The target was a bacterial protein, leucine rich repeat variant.

Target sequence: MFKGGISEEQNKDWFSDYIDAGSEFLDQQSVESIERLSMHAAPRVRRRLAENACCPQAILERLSRDSDAEVRSAVAANPATPVDLVFALALDTDATVRYAMAEDASLPAGVLRLLSRDDNPYVSCRARKTLALLRRKWRRSSEYAGQIIIGFPGTGNADDADHERSA

Starting nanobody (VHH), numbered sequentially like the target: QVQLVESGGGLVQAGGSLRLSCTASGRTLSIYIMAWFRQAPGKEREFLATVNWDSGSTYYMDSVKGRFTISRDKGKNTVYLQMDSLKPEDTAVYYCTAIVRDFDFILYWGQGTQVTVSS

In silico complex, binder last:
């Protein structure tokens, strides 16, 4: 339960809404209830909603504009978020959002490669590490399955071999 | 290989409007998303809005929602930013960007255009 900085009335409603936002059966909630949760004063409630795999795409679009960076990061990590919105979030002003995305191996390789060229060296370095881990896992799966693979998607650049070496 | 050229910046009084344009050029140009950023003096670059090139779907940060409108003309390879109800805090260099599909997804930047809003 959150402490400090929040009024007694806000705390009273906060806990019930927090649980509802995290429900596995969010589709049992009315559209009006979900919209209310998306506008909740407590960012932890909005973040929990953004983390919910059943969150409607319209709500994810709203939460992608949220003032709280952890809410926006949760939207980027949600598998239900449309891919073009994930690309827009890779442009986020806040480097903490871009860094959280850079360390997320579940994101499309194209998003990670975009982040690997980020102006912030912590973001770009992290994205390169994530891509290197994905490349190692992909090679291991190929060798185990005995398959010949034409290459890791998006590695058509002539200097890809240098990226496989450890720094 | 992609070049982005902004135009339409200038001096305007508070409450006024400006329309920025940005034209993309290059060989085998395959635009995925175009976006606008701005950078005020002494501040970090701020993301403002995107438009998906094919669908026309738009996305805005709350700071400009309702006052700014992003749009595109696919025939001219041009993205626009209509800026209404301008405030002195909108004074900045405005940058056009494009995410282009080439082997990979590559972000390109324009040179920027100055917008100055006087009180």
């Amino acid at each position: 339960m959150f402490k400090g900085g929040i009024s007694e009335e806000q705390n009273k409603d906060w806990f019930s809404d927090y649980i509802d936002a995290g429900s596995e059966f969010l589709d049992q909630q009315s559209v009006e209830s979900i919209e209310r949760l998306s506008m909740h004063a407590a960012p932890r409630v909005r973040r929990r909603l953004a983390e919910n795999a059943c969150c409607p795409q319209a709500i994810l679009e709203r939460l992608s504009r949220d003032s709280d960076a952890e809410v926006r990061s949760a939207v980027a990590a949600n598998p239900a978020t449309p891919v073009d919105l994930v690309f827009a979030l890779a442009l986020d002003t806040d480097a903490t959002v871009r860094y959280a995305m850079a360390e997320d191996a579940s994101l499309p390789a194209g998003v990670l490669r975009l982040l690997s060229r980020d102006d912030n060296p912590y973001v770009s370095c992290r994205a390169r590490k994530t891509l290197a881990l994905l490349r190692r896992k992909w090679r291991r799966s190929s060798e185990y399955a005995g398959q010949i693979i034409i290459g890791f998607p998006g590695t058509g650049n002539a200097d890809d071999a240098d990226h496989e070496r450890s720094a | 290989q992609v070049q982005l050229v902004e135009s339409g910046g200038g001096l305007v009084q508070a409450g006024g409007s400006l329309r920025l344009s940005c034209t993309a050029s290059g060989r085998t140009l395959s635009i995925y998303i175009m976006a606008w950023f701005r950078q005020a003096p002494g501040k970090e670059r701020e993301f403002l809005a995107t438009v998906n090139w094919d669908s026309g779907s738009t996305y805005y940060m709350d700071s400009v929602k309702g006052r700014f409108t992003i749009s595109r003309d696919k025939g001219k390879n041009t993205v626009y930013l209509q800026m209404d109800s301008l405030k002195p805090e909108d004074t900045a260099v405005y940058y056009c960007t494009a995410i282009v599909r080439d082997f990979d997804f590559i972000l390109y930047w324009g040179q920027g255009t100055q917008v100055t809003v006087s009180s």

All structures and binding effects described here were computed, and none were measured.

Round 1 combined p.Tyr59Asn in the binder's CDR2 with p.Phe105Leu in CDR3, and predicted binding was far weaker. Tyr59 had hydrogen-bonded to the backbone of target Ser64 and lain against Ser64, Arg65, Leu85 and Ala88, while binder Phe105 had covered target Phe87 and Gly110. Losing these rings probably cost packing, although the variant could not be placed reliably. The starting design remained the current lead.

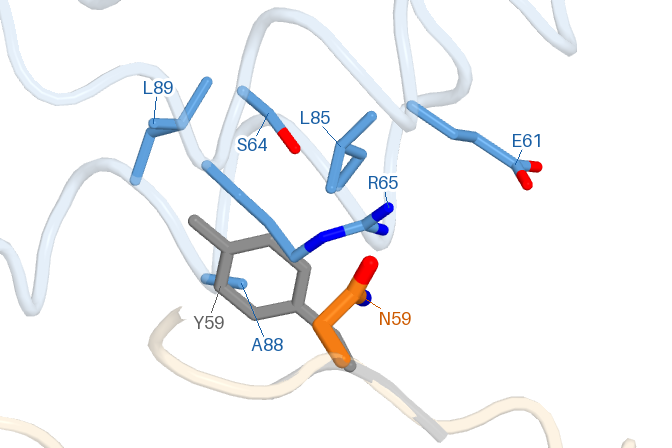
Edit p.Tyr59Asn is overlaid on the earlier pose near target Ser64, Arg65 and Leu85, with the old side chain gray, the new one orange and target residues blue. Throughout, dashed lines are the polar contacts of just the one model drawn; the description keeps to bonds found in a majority of the models.

In round 2, p.Thr50Leu and p.Leu107Trp came out far behind in the prediction. Thr50 in CDR2 had rested on target Ala88, and Leu107 in CDR3 on target Leu91. Both replacements were larger and may have crowded the helix, but no dependable structure emerged to show this.

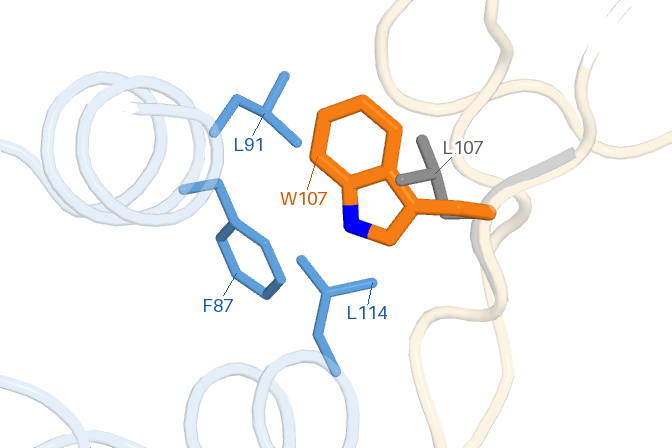
Edit p.Leu107Trp is overlaid on the earlier pose beside target Phe87, Leu91 and Leu114.

Round 3 paired p.Asp104Phe with p.Phe105Glu, and predicted affinity fell sharply. Asp104 in CDR3 had formed salt bridges with target Arg113 and Arg117, which phenylalanine could not supply. Glu105, meanwhile, put a charge where a ring had met target Phe87. Either mismatch could have contributed, and the new arrangement was uncertain.

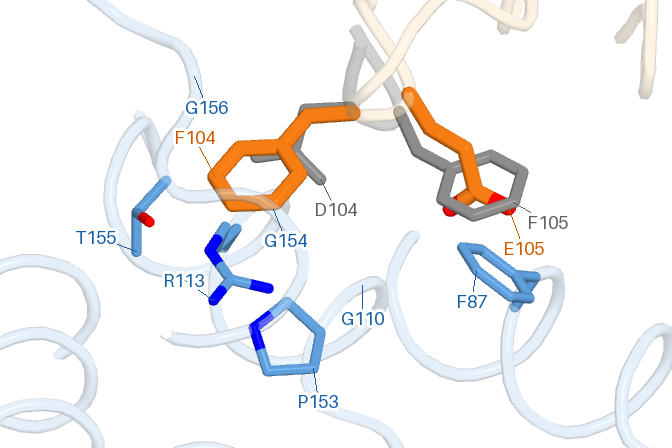
Edits p.Asp104Phe and p.Phe105Glu are overlaid on the earlier pose near target Phe87, Gly110 and Arg113.

With p.Tyr59Ala, p.Asp104Glu, p.Phe105Ala and p.Leu107Asp, the round 4 variant was predicted to bind much worse. Its placement was unresolved. Glu104 kept the negative charge, but the alanines removed aromatic surface, and aspartate was probably a poor partner for hydrophobic target Leu91.

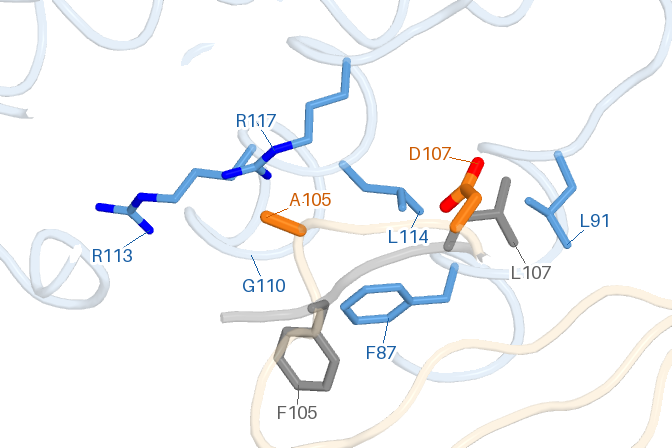
Edits p.Phe105Ala and p.Leu107Asp are overlaid on the earlier pose by target Phe87, Leu91 and Gly110.

Round 5 introduced p.Tyr32Arg, p.Asp104Ser, p.Phe105Trp and p.Leu107Trp, a set predicted to be very harmful. Tyr32 in CDR1 had leaned on target Phe87. Its ring and the binder's charge at 104 disappeared while CDR3 gained bulk. With no trustworthy geometry and so many edits, none could be singled out.

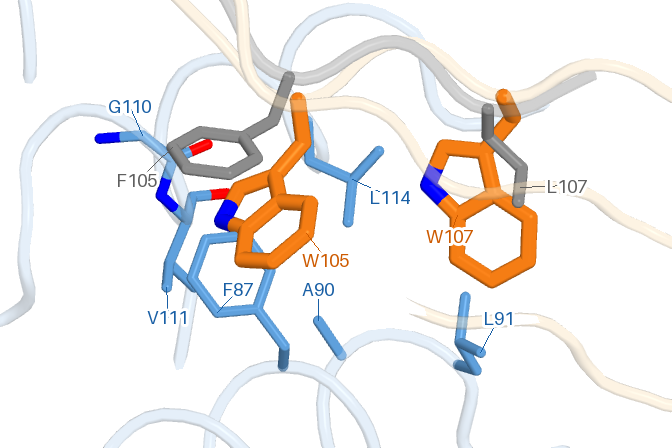
Edits p.Phe105Trp and p.Leu107Trp are overlaid on the earlier pose among target Phe87, Leu91 and Leu114.

Round 6 made p.Asn52His and p.Asp104Gln, and predicted binding was again far weaker. Asn52 in CDR2 had hydrogen-bonded to target Asp84. The new contacts were uncertain, but histidine may have fitted that bond poorly, and neutral glutamine could not form salt bridges with the target's arginines.

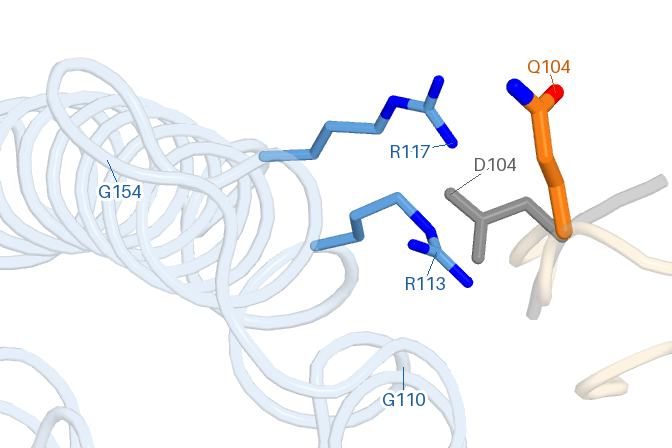
Edit p.Asp104Gln is shown with target Arg113 and Arg117.

In round 7, p.Tyr32Phe, p.Ile33Leu, p.Asp54Ser and p.Ile106Val came out behind in the prediction. Binder Ile33 had only grazed target Asp84 and Phe87, binder Ile106 had brushed target Leu114, and binder Asp54 had lacked a lasting partner. Position 32 stayed aromatic. The old contacts offered little explanation, and the new ones could not be established.

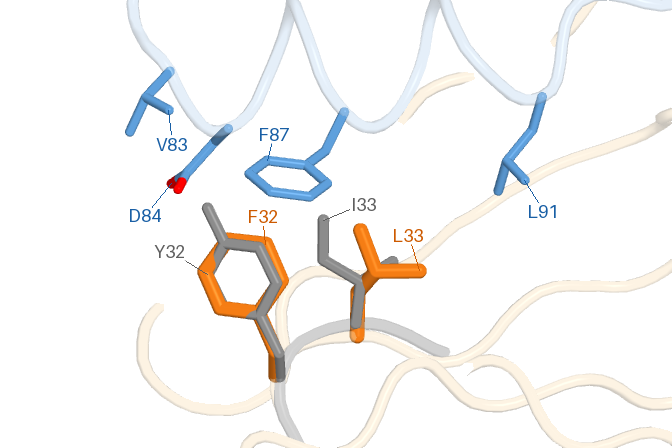
Edits p.Tyr32Phe and p.Ile33Leu appear beside target Val83, Asp84 and Phe87.

Round 8 brought p.Tyr32Glu, p.Phe103Leu, p.Asp104Thr and p.Phe105Ile, and predicted affinity fell steeply. Phe103 had made no persistent contact, but the other edits removed rings around target Phe87 and the charge facing target Arg113 and Arg117. Those losses were plausible causes, though the modelled complex was unreliable.

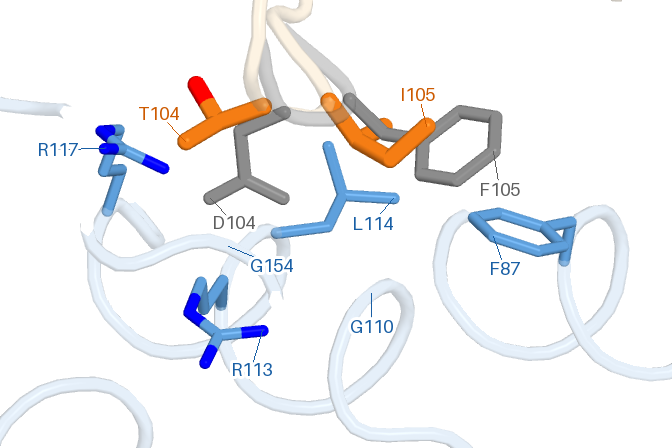
Edits p.Phe105Ile and p.Asp104Thr are overlaid on the earlier pose near target Phe87, Arg113 and Arg117.

The round 9 edits, p.Tyr32Leu and p.Tyr59Trp, were predicted to be harmful. Both kept hydrophobic surface, so tyrosine's shape, or the hydrogen bond from binder Tyr59 to target Ser64, may have mattered. No clear binding mode emerged, and the starting design was still the current lead.

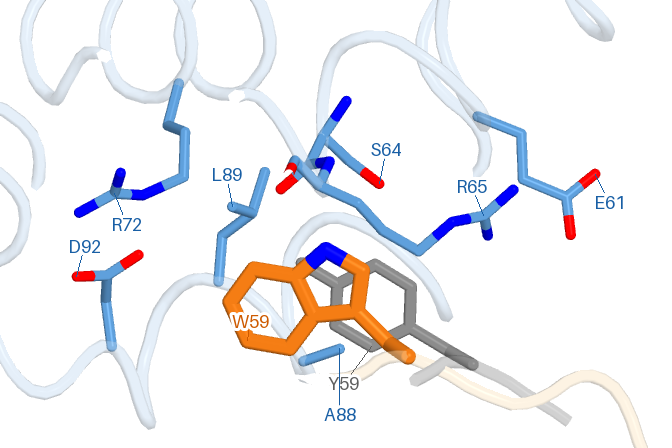
Edit p.Tyr59Trp is shown among target Ser64, Arg65 and Ala88.

Round 10 joined p.Ser57Asn to p.Ile106Arg, and predicted binding was far stronger. Asn57 in CDR2 lightly touched target Asp84, whereas serine had held no stable contact. Arg106 in CDR3 lay against target Arg117 despite their like charges, and binder Asp104 exchanged its salt bridge with Arg117 for a backbone hydrogen bond. Arginines can stack, so packing may have outweighed repulsion, but neither edit was tested alone. Both entered the current lead.

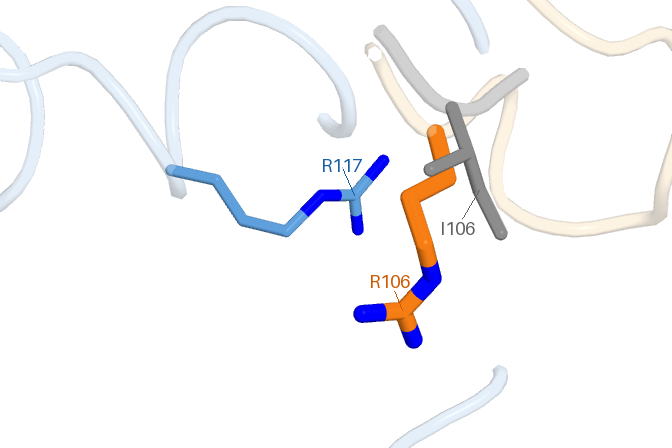
Edit p.Ile106Arg is shown beside target Arg117.

In round 11, p.Phe103Asp and p.Phe105Trp came out ahead in the prediction and were carried forward. Trp105 kept the contacts with target Phe87 and Gly110 and extended to Arg113 and Ala158. Binder Asp104 settled against target Arg117 and regained that salt bridge, while position 103 remained unengaged. The broader ring plausibly helped, although extra negative charge near the target's arginines might also have contributed.

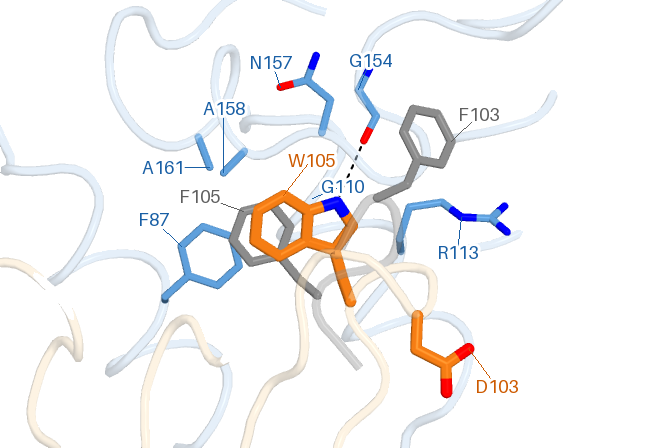
Edits p.Phe105Trp and p.Phe103Asp appear with target Phe87, Gly110, Arg113 and Ala158.

Round 12 tried p.Asp54Asn and p.Asp103Glu; predicted affinity fell, and the current lead stood. Asn54 in CDR2 found no regular partner, and the longer Glu103 only skimmed target Arg113, Thr155 and Gly156. Binder Asp104 lost its packing against target Arg117, but binder Tyr32 and Ile99 gained contacts with target Asp84 and Phe87, respectively. These mixed changes left the result unexplained.

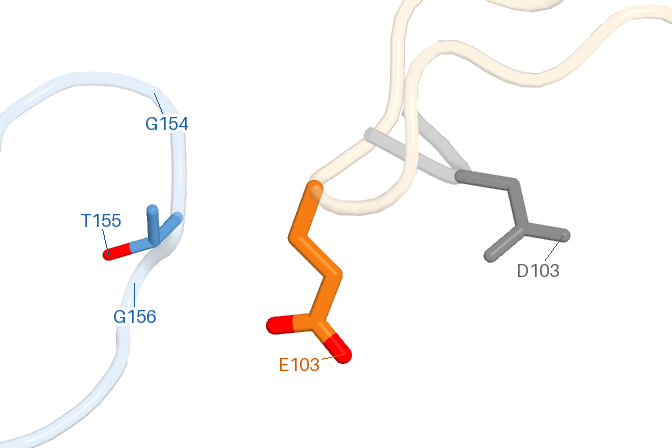
Edit p.Asp103Glu is shown near target Gly154, Thr155 and Gly156, with the old binder overlaid on the new pose.

With p.Tyr59Met and p.Arg106Trp, the round 13 variant was predicted to bind far worse. Met59 retained only target Leu85 from tyrosine's broad footprint, while binder Trp106 met target Arg117 and His163. The nanobody shifted. Its Phe37 and Ile99 gained packing, but framework Phe47 lost its hold on target Leu91 and Thr93, and binder Thr50 left target Ala88. Tyr59 may have helped anchor this face, though either edit could have caused the shift.

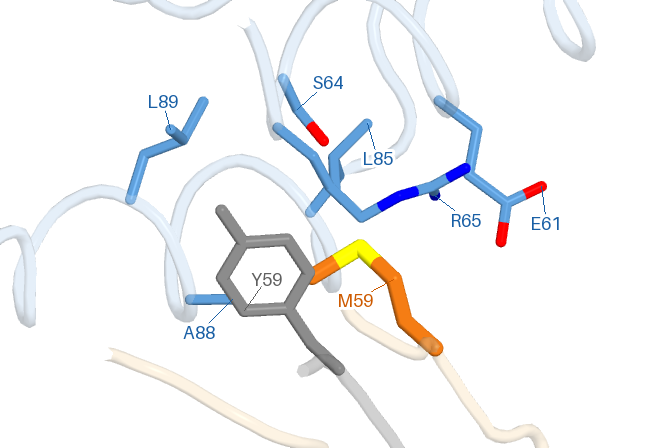
Edit p.Tyr59Met is shown with target Ser64, Arg65, Leu85 and Ala88.

Round 14 placed p.Tyr32Arg and p.Ala35Phe in CDR1, and the pair came out far behind in the prediction. Arginine replaced a ring that had met target Phe87, and phenylalanine may have overfilled the space where binder Ala35 had just reached target Leu91. The variant's position was too uncertain to check either idea.

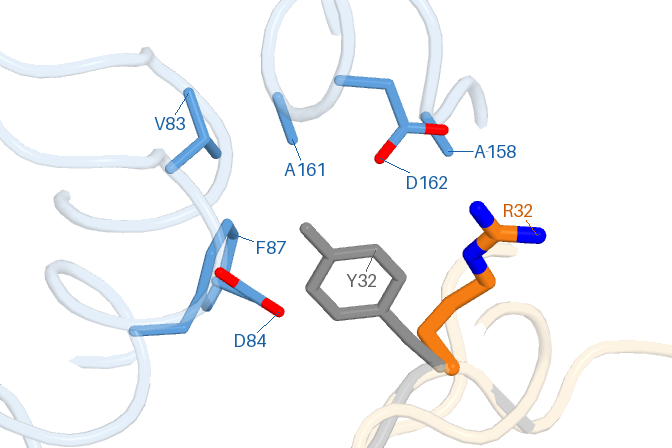
Edit p.Tyr32Arg is overlaid on the earlier pose by target Val83, Asp84 and Phe87.

After p.Asp104Leu and p.Leu107Ile in round 15, predicted binding was much weaker. Leu104 preserved the backbone hydrogen bond to target Arg117 but lost the salt bridges to Arg113 and Arg117. Binder Ile107 kept target Leu91 and added Leu114. Elsewhere, binder Arg45, Phe47 and Thr50 lost interactions with target Asp119, Thr93 and Ala88, respectively. The missing carboxylate seemed the likelier cause, although it was not isolated.

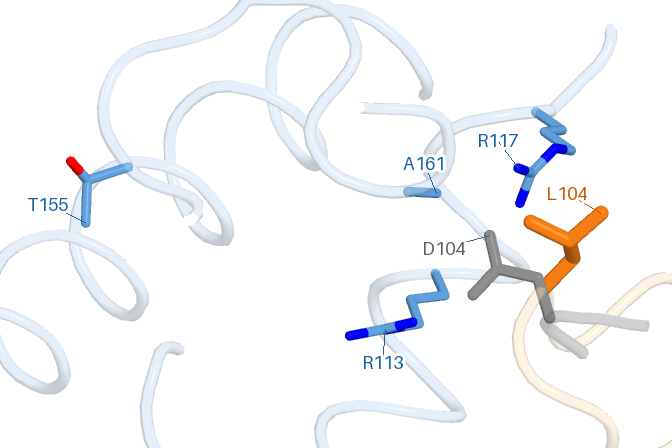
Edit p.Asp104Leu appears beside target Arg113 and Arg117.

Round 16 combined p.Leu29Ser, p.Asp54Asn, p.Thr58Ser and p.Asp103Glu, and predicted affinity rose. Of these, only Ser58 in CDR2 made even a glancing contact, with target Glu61. Binder Tyr59 gained a hydrogen bond to target Asp84, and binder Ile99 packed against target Phe87. Because the edits at 54 and 103 had fallen behind in round 12, one or both serines apparently made the difference, perhaps by adjusting loop shape. All four edits joined the current lead.

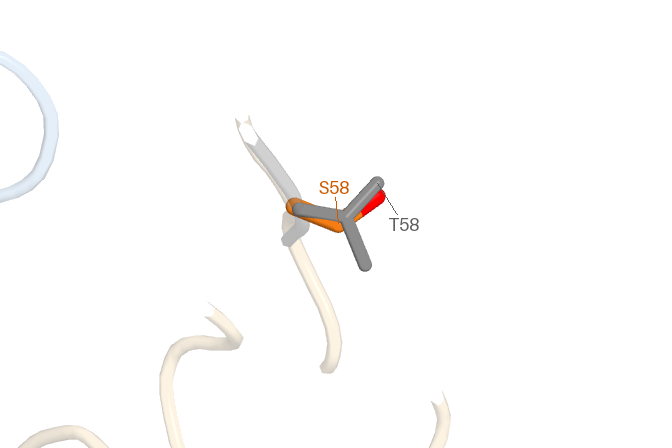
Edit p.Thr58Ser is shown with no target residue near enough to draw.

In round 17, p.Ser58Arg and p.Asp102Arg were predicted to be harmless but brought no clear gain, so neither was kept. Arg58 gave up the faint contact with target Glu61, and CDR3 position 102 had no consistent partner before or after. Their peripheral locations probably explained the tolerance for changed charge.

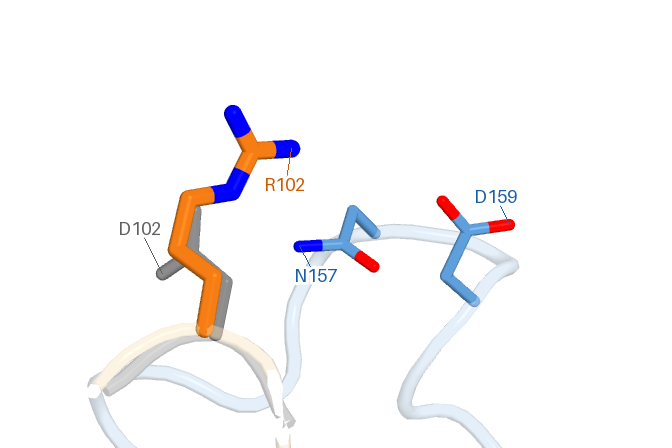
Edit p.Asp102Arg is shown near target Asn157 and Asp159.

Round 18 made p.Tyr32Trp and p.Ile33Leu, and the variant was predicted to bind worse. Trp32 kept target Phe87 and added Val83. Binder Ile33 had by then rested against target Asp84 and Phe87, but leucine reached only Phe87. Altered branching or the bulkier ring may have spoiled the fit, and neither edit was kept.

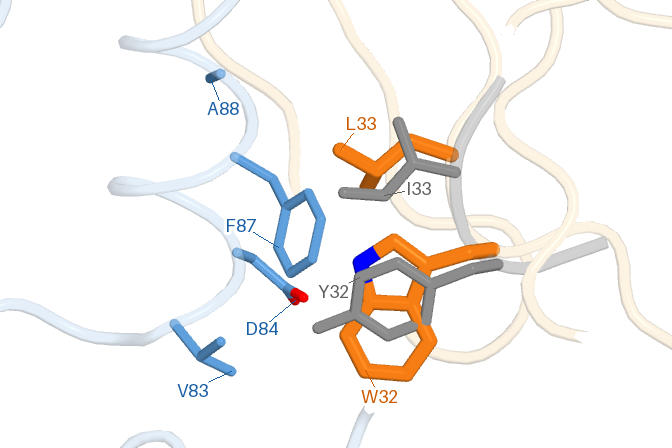
Edits p.Tyr32Trp and p.Ile33Leu appear with target Val83, Asp84 and Phe87.

The best design overall came from round 16. It had a confidently modelled interface and was predicted to bind far better than the start, from which it differed by p.Leu29Ser, p.Asp54Asn, p.Ser57Asn, p.Thr58Ser, p.Phe103Glu, p.Phe105Trp and p.Ile106Arg.

Final sequence: QVQLVESGGGLVQAGGSLRLSCTASGRTSSIYIMAWFRQAPGKEREFLATVNWNSGNSYYMDSVKGRFTISRDKGKNTVYLQMDSLKPEDTAVYYCTAIVRDEDWRLYWGQGTQVTVSS

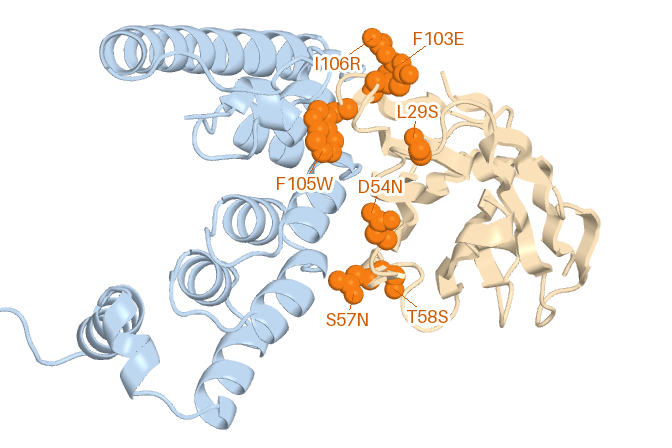
The whole final complex shows the target in pale blue, the binder in pale orange and the side chains changed from the start as orange spheres.

The predictions favored close hydrophobic coverage of the target helix bearing Phe87, Ala88 and Leu91. Binder Tyr32, Ile33, Ile99 and a large aromatic at 105 surrounded target Phe87, while binder Phe37, Phe47 and Leu107 enclosed target Leu91. Compact Thr50 and broad Tyr59 on the binder covered target Ala88, and binder Asn52 and Tyr59 offered hydrogen bonds to target Asp84.

Beside this patch, they favored an aspartate at binder position 104 for target Arg113 and Arg117, with binder Arg106 lying alongside Arg117 and framework Arg45 paired with target Asp119. Peripheral binder positions such as 58, 102 and 103 allowed more variety.

Since edits always came in groups, the cautions applied to combinations. The predictions disfavored every variant that replaced binder Tyr32, Tyr59 or Asp104, removed the ring at 105, changed Ile33, Asn52 or Leu107, or added bulk at 35 or 50.